User: The target is a DUF3168 domain-containing protein from Alphaproteobacteria.

Target sequence: MTLAASWELQKAIHASLVGNASLSSLVSGRVFDRPPQDAAFPFVTLGDTEVEPDGAGSDGAAIHRLALSVWSRARGRREVKEIMSAIDEALQDVSLALTGHVLVNLQLERASVSYASDAEALRGRLVFRAYTEPTS

Starting binder: NLSDSALARLGYESITDYLPDGDAVLTLRRKGGPEAVRVRRSEAEFDPIFDEDEAFDEIIRALMRRLAAQQ

Predicted structure:
Amino acid sequence: MTLAASWELQKAIHASLVGNASLSSLVSGRVFDRPPQDAAFPFVTLGDTEVEPDGAGSDGAAIHRLALSVWSRARGRREVKEIMSAIDEALQDVSLALTGHVLVNLQLERASVSYASDAEALRGRLVFRAYTEPTS
Amino acid sequence: NLSDSALARLGYESITDYLPDGDAVLTLRRKGGPEAVRVRRSEAEFDPIFDEDEAFDEIIRALMRRLAAQQ
Repeated sequence: MTLAASWELQKAIHASLVGNASLSSLVSGRVFDRPPQDAAFPFVTLGDTEVEPDGAGSDGAAIHRLALSVWSRARGRREVKEIMSAIDEALQDVSLALTGHVLVNLQLERASVSYASDAEALRGRLVFRAYTEPTS
Repeated sequence: NLSDSALARLGYESITDYLPDGDAVLTLRRKGGPEAVRVRRSEAEFDPIFDEDEAFDEIIRALMRRLAAQQ
């Protein structure tokens, strides 16, 4: 059940980001689970999702942490920060239909910018915390 | 005009962590080195109204001086 909630959440997040007009215009629709090797910049990747049962909640409740990365080769930090803001706005009041689950809460927990030398690109990293409960 | 790519070529790593209250923590270290220096944006005495990119160079150069002074 916990893994099923995590997968449903990841699918729903991906669909919401791809469907968001503001974000799609900034990255030309480039939101990947697994980016192609020659992906054009900028782009967004969905990272690992960590999930754990919520011991204080109802049976099947879970806390998820979803990592998202923004990749930019602009000289300054403006592009990566604009895209990070667009992601946060796209997910701030999103209503997601999860098969067998309810998304109770989705909040930005951490945000950072660093330079990834191996990729020769700026990386903006966002971690969202989600709380889900089973529908039954 | 100290860009992130120039900083990396000079042998530094940096990360900016954005905090829930709207502040930020800038961390700088030499690649492979054990030591890091860090500063909160609010403690760096720069005006939060300024464009963060304009303040980035001054803050990073101050941190580089702090790293040099530790050697």

Advisor: Every structure and every effect on binding here is a computed prediction, with nothing measured.

User: The first step changes the binder's alanine 8 to arginine and glutamate 52 to alanine. What happens?

Advisor: It ranks far worse than its parent, the starting design, with no reliable pose. Ala8, in the first helix, lay against target Tyr115, where arginine may be too bulky. Alanine also removes loop residue Glu52's salt bridge to target Lys81.

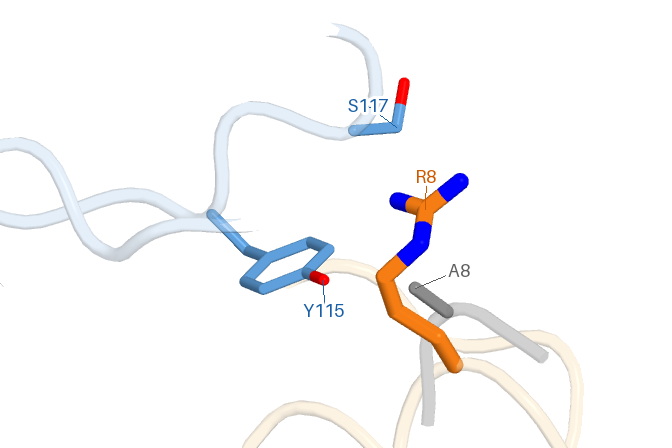
Alanine 8 to arginine near Tyr115 and Ser117, with the old side chain gray, the new one orange and target residues blue. These views use one predicted model apiece and draw its polar contacts as dashes; the description keeps to bonds found in a majority of the models.

User: What about asparagine 1 to glutamine with threonine 16 to lysine?

Advisor: Predicted affinity is far lower, and the binder's placement is uncertain. Asn1 had no steady contact, but Thr16, in the first strand, hydrogen-bonded to target Arg77 and paired backbones with target Val113. Lysine there may repel the arginine.

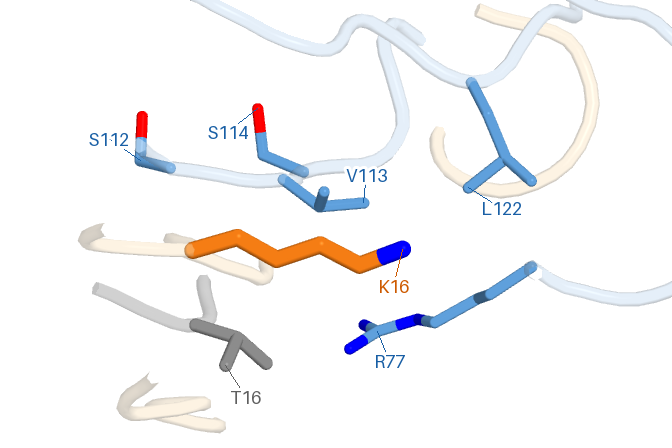
Threonine 16 to lysine, overlaid on the parent's pose near target Arg77 and Val113.

User: And aspartate 17 to serine with aspartate 53 to tyrosine?

Advisor: That is a poorer predicted binder. Strand position 17 only grazes target Ala111 and Ser112 either way. Loop residue Asp53 brushed target Arg77, whereas tyrosine rests on target Gly76, and Glu52 loses its salt bridge. Shedding two negative charges may suit this basic surface poorly.

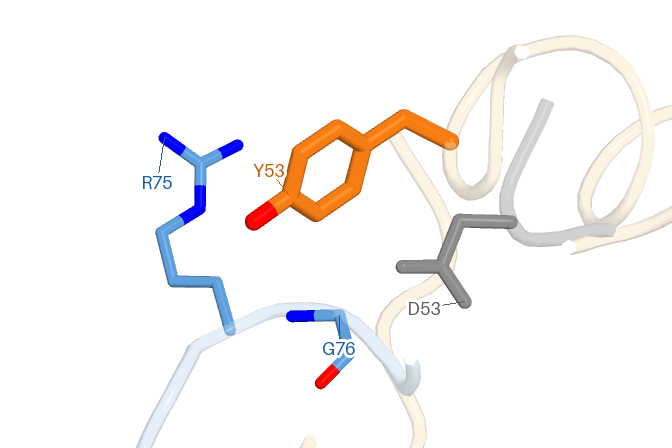
Aspartate 53 to tyrosine near target Arg75 and Gly76, with the old binder overlaid on the new pose.

User: Next, alanine 8 to leucine and phenylalanine 56 to leucine?

Advisor: The variant ranks far worse and has no dependable pose. Leucine may crowd target Tyr115 where Ala8 fitted, or poorly replace Phe56, whose ring lay against target Arg77 from the second helix.

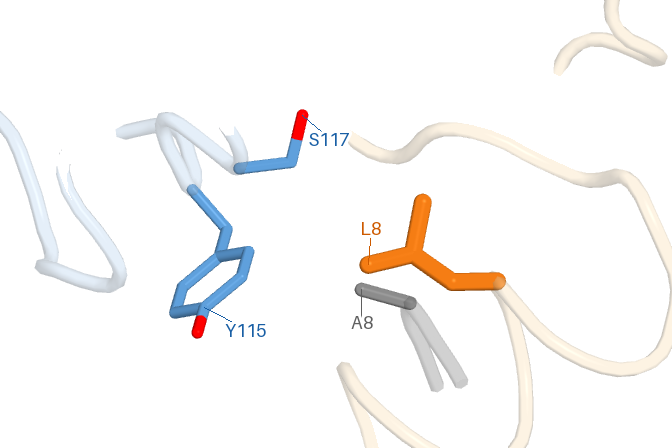
Alanine 8 to leucine beside target Tyr115 and Ser117.

User: Serine 5 to alanine and threonine 16 to aspartate?

Advisor: This is a much poorer predicted binder, with no trustworthy placement. Ser5 sat against target Tyr115 in the first helix. Aspartate might seem a good partner for target Arg77, but like lysine it lacks threonine's strand-favoring branched shape, which may matter more than charge.

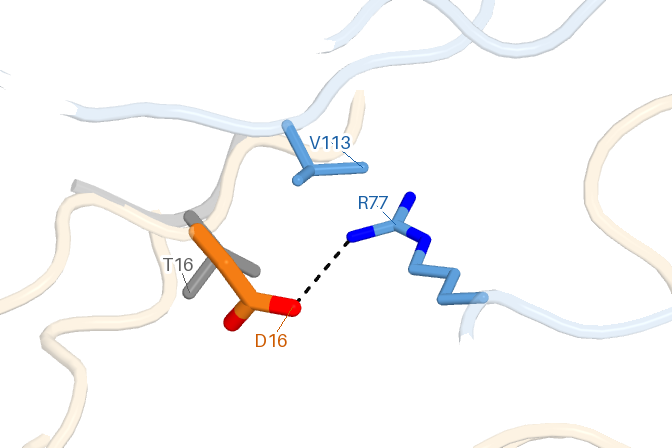
Threonine 16 to aspartate near target Arg77 and Val113.

User: What about serine 5 to alanine with isoleucine 49 to aspartate?

Advisor: Predicted affinity is far higher, and this becomes the parent. Ala5 keeps the contact with target Tyr115, while loop position 49 has no steady contact before or after, so these contacts don't explain the gain. Since Ala5 is tolerated here, Asp16 probably caused the previous step's loss.

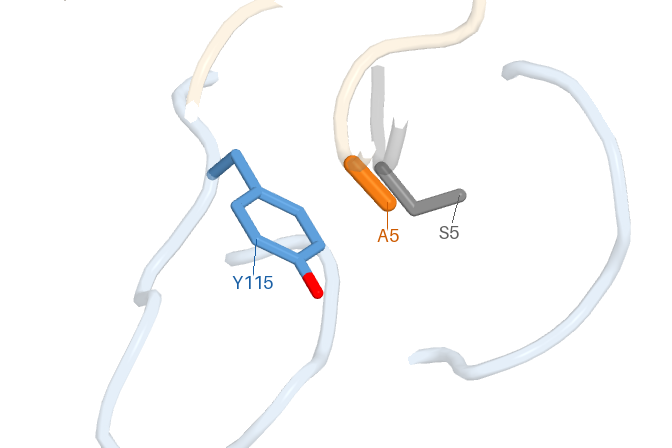
Serine 5 to alanine against target Tyr115.

User: Now isoleucine 15 to threonine and lysine 31 to alanine?

Advisor: It ranks worse. Ile15, in the first strand, covered target Ser112 and Ser114, but the smaller threonine keeps only Ser114. Loop position 31 loses a faint touch on target Ser117, and the parent's salt bridge from Asp17 to target Arg110 disappears.

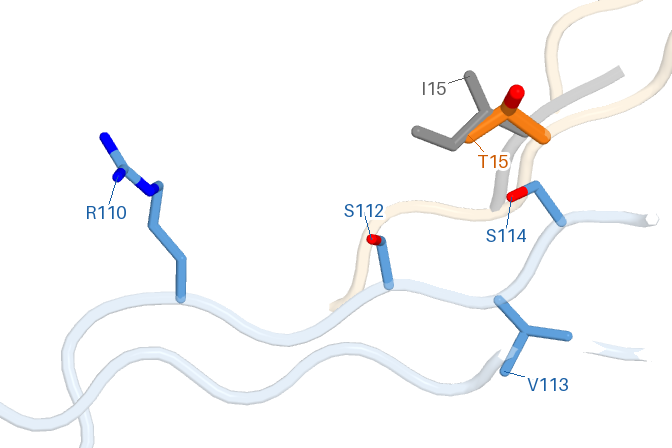
Isoleucine 15 to threonine by target Ser112 and Ser114.

User: How do aspartate 4 to asparagine and phenylalanine 56 to methionine fare?

Advisor: They give much lower predicted affinity. Asn4, in the first helix, still lies against target Tyr115 and Leu122, but trades the salt bridge with target Arg77 for a hydrogen bond to target Arg75's backbone. Met56 still contacts Arg77, so the lost charge is the likelier cause.

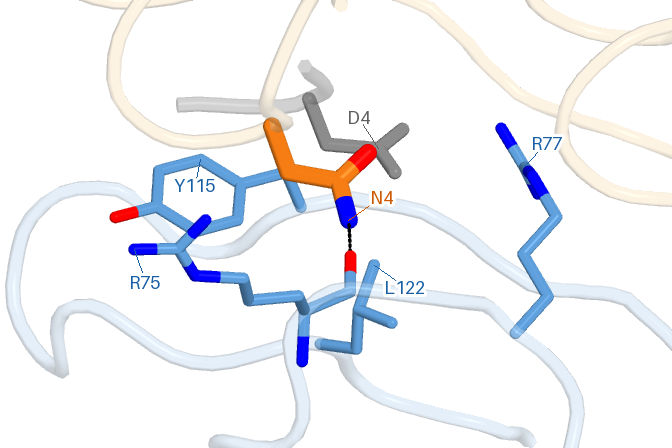
Aspartate 4 to asparagine among target Arg75, Arg77, Tyr115 and Leu122.

User: Alanine 5 to leucine with isoleucine 15 to threonine?

Advisor: The result is a poorer predicted binder. Despite its size, Leu5 only skims target Tyr115, and Thr15 makes just glancing contact with target Ser112, Val113 and Ser114. Both Thr15 variants suggest that isoleucine covers this strand better, though neither isolates the edit.

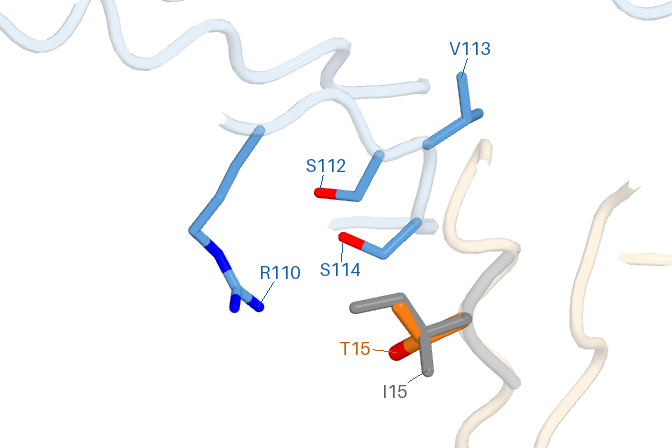
Isoleucine 15 to threonine alongside target Ser112, Val113 and Ser114.

User: And alanine 5 to glycine with aspartate 53 to glutamate?

Advisor: This ranks worse. Glycine lacks the methyl that met target Tyr115 and may loosen the helix. Glu53 keeps the hydrogen bond to target Arg77's backbone that Asp53 makes in this parent, but loses its packing against target Gly76.

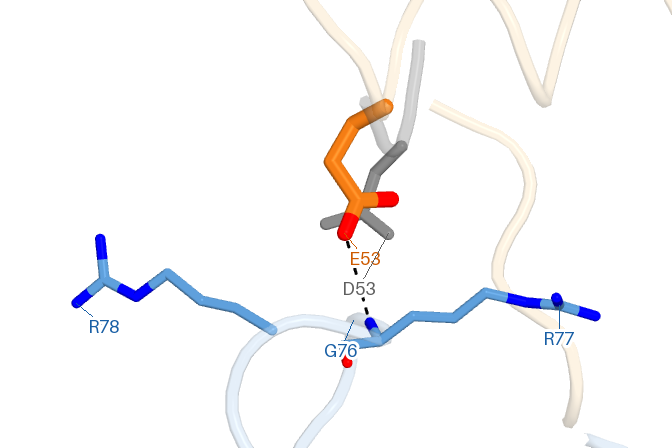
Aspartate 53 to glutamate near target Gly76, Arg77 and Arg78.

User: What of alanine 5 to serine and tyrosine 18 to arginine?

Advisor: Predicted affinity is far lower, and no convincing pose emerges. The starting design accommodated Ser5, so suspicion falls on Arg18. Strand residue Tyr18 lay across target Lys81, Ala111, Ser112 and Val113, pairing backbones with Ala111. Arginine removes that ring and brings positive charge near Lys81.

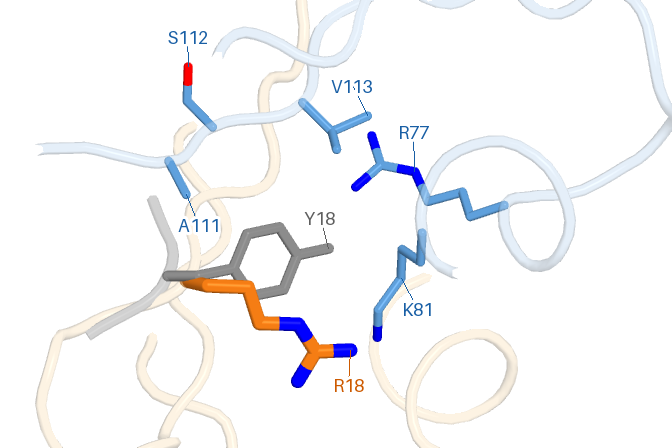
Tyrosine 18 to arginine, overlaid on the parent's pose near target Lys81, Ala111 and Val113.

User: Tyrosine 18 to leucine and aspartate 53 to histidine?

Advisor: The pair ranks far worse. Leu18 keeps the backbone bond and packs against target Met84 and Ala111, but gives up Lys81, Ser112 and Val113, perhaps for lack of a broad ring. His53 has no steady contact, and Glu52 leaves target Lys81.

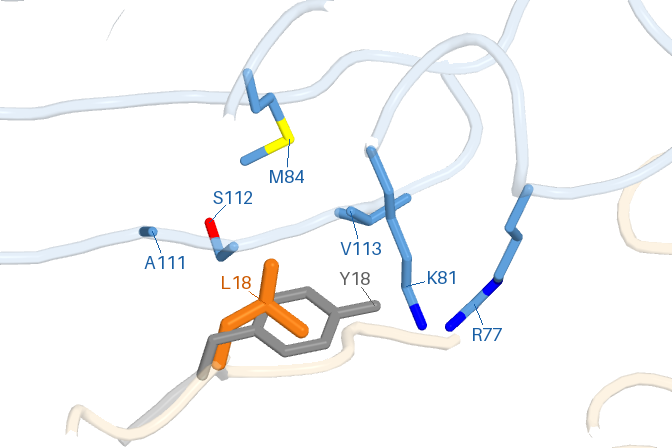
Tyrosine 18 to leucine among target Lys81, Met84, Ala111 and Val113.

User: How about aspartate 17 to glutamine with aspartate 53 to tryptophan?

Advisor: That makes a much poorer predicted binder. Neutral Gln17 loses the salt bridge to target Arg110. Trp53 leans on target Arg75 and Gly76 without the hydrogen bond to Arg77's backbone, and Glu52 again leaves target Lys81. Bulk seems a poor substitute for these polar links.

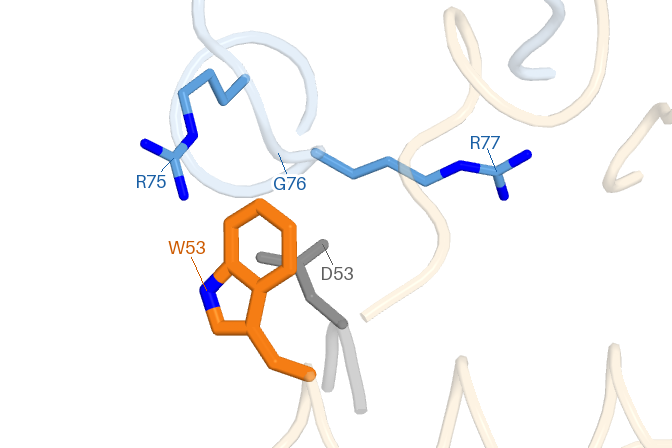
Aspartate 53 to tryptophan by target Arg75, Gly76 and Arg77.

User: Aspartate 4 to tyrosine and isoleucine 15 to tyrosine?

Advisor: Predicted affinity is much lower. Tyr4 spreads over target Arg77, Val113, Ser114, Tyr115 and Leu122 but cannot form a salt bridge, and Tyr15 keeps only target Ser114. Asp53 swaps its hydrogen bond to Arg77's backbone for a salt bridge, while Tyr18 and Glu52 lose some packing. The broader contact at position 4 apparently cannot offset these losses.

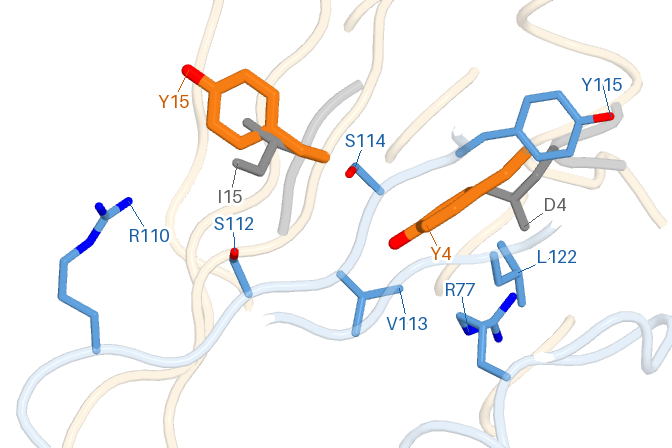
Aspartate 4 to tyrosine and isoleucine 15 to tyrosine, near target Arg77, Ser114, Tyr115 and Leu122.

User: Then leucine 10 to arginine and serine 14 to leucine?

Advisor: This ranks better and becomes the parent. Neither helix position 10 nor strand position 14 changes its contacts: the first has no steady ones, and the second grazes target Arg77 and Val113 through Tyr115. The effect may be indirect. Thr16 now packs against Arg77, Tyr18 hydrogen-bonds to it, and binder Glu43 forms a salt bridge with target Lys81. Meanwhile Glu52 leaves Lys81, and Tyr18 stops packing on target Ala111 and Ser112.

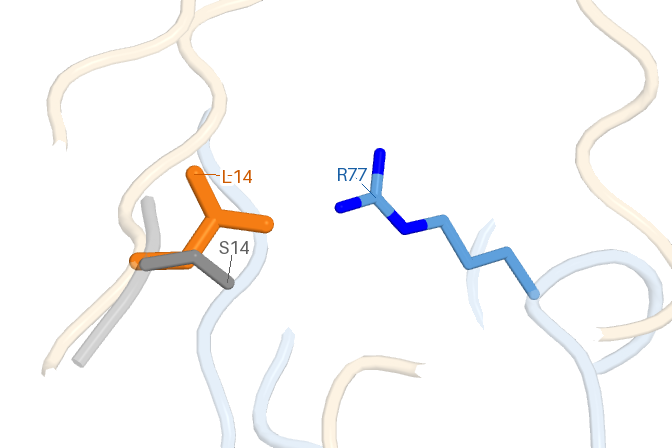
Serine 14 to leucine near target Arg77.

User: Proline 20 to arginine with phenylalanine 56 to arginine?

Advisor: It ranks far worse, and its pose is unresolved. Pro20 had no steady contact but may shape its loop, and Phe56 only brushed target Arg77 in this parent. Two added positive charges may be unwelcome near that basic surface.

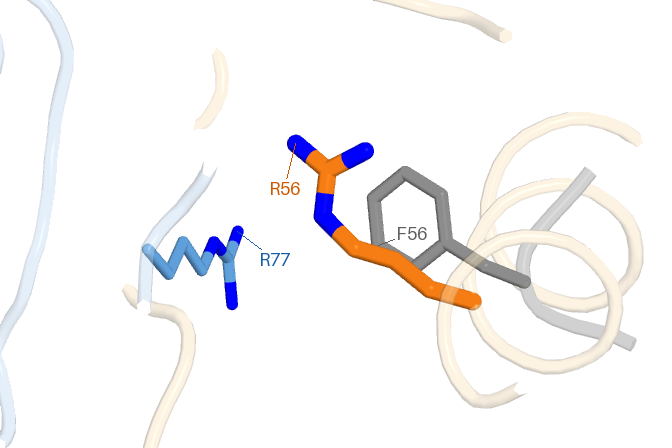
Phenylalanine 56 to arginine, overlaid on the parent's pose near target Arg77.

User: And phenylalanine 50 to aspartate with glutamate 52 to serine?

Advisor: The variant is a far poorer predicted binder. Neither loop position has a steady contact before or after, so the loop may be rearranging. Binder Asp51 gains a salt bridge and hydrogen bond to target Lys81, and Tyr18 regains packing on target Ala111. However, Thr16 and Tyr18 both lose their hydrogen bonds to target Arg77, and Thr16 its packing there.

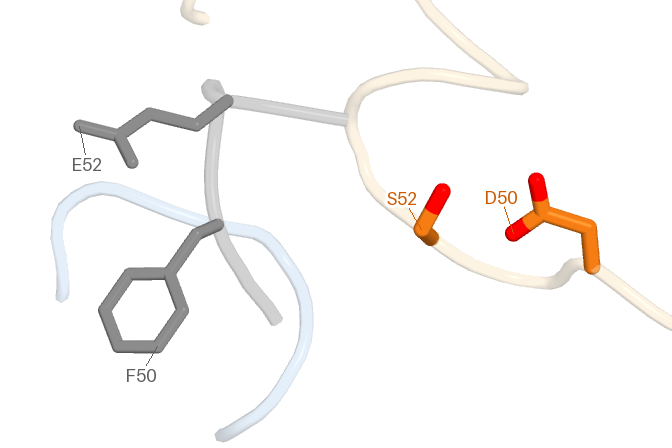
Phenylalanine 50 to aspartate and glutamate 52 to serine, with the old binder overlaid on the new pose and no target residue close enough to draw.

User: Which design is best overall?

Advisor: The one carrying serine 5 to alanine, leucine 10 to arginine, serine 14 to leucine and isoleucine 49 to aspartate. It ranks far better than the start, with a confidently predicted interface.

Final binder: NLSDAALARRGYELITDYLPDGDAVLTLRRKGGPEAVRVRRSEAEFDPDFDEDEAFDEIIRALMRRLAAQQ

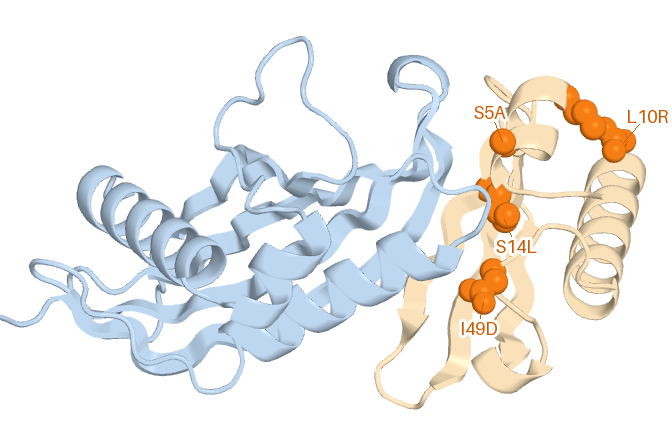
The final complex, with the target pale blue, the binder pale orange and side chains that differ from the start as orange spheres.

User: So what does this target want from a binder?

Advisor: The predictions favor a binder that pairs with the target's strand and surrounds its Arg77, though paired edits leave individual contributions uncertain. Binder Thr16 and Tyr18 pair backbones with target Val113 and Ala111, and both hydrogen-bond to Arg77. Asp4 adds a salt bridge to that arginine, and binder Pro48 bonds to its backbone.

Acidic side chains meet the other basic target residues: Asp17 with Arg110, Glu43 with Lys81 and, in the final design, Asp49 with Arg78. Small Ala5 and Ala8 fit against target Tyr115. The predictions also favor keeping Ile15, Phe50, Asp53 and Phe56.

They disfavor bulk at binder positions 5 and 8, removing the charge at 4 or 17, either charge at 16, losing the ring at 18, and large rings at 53.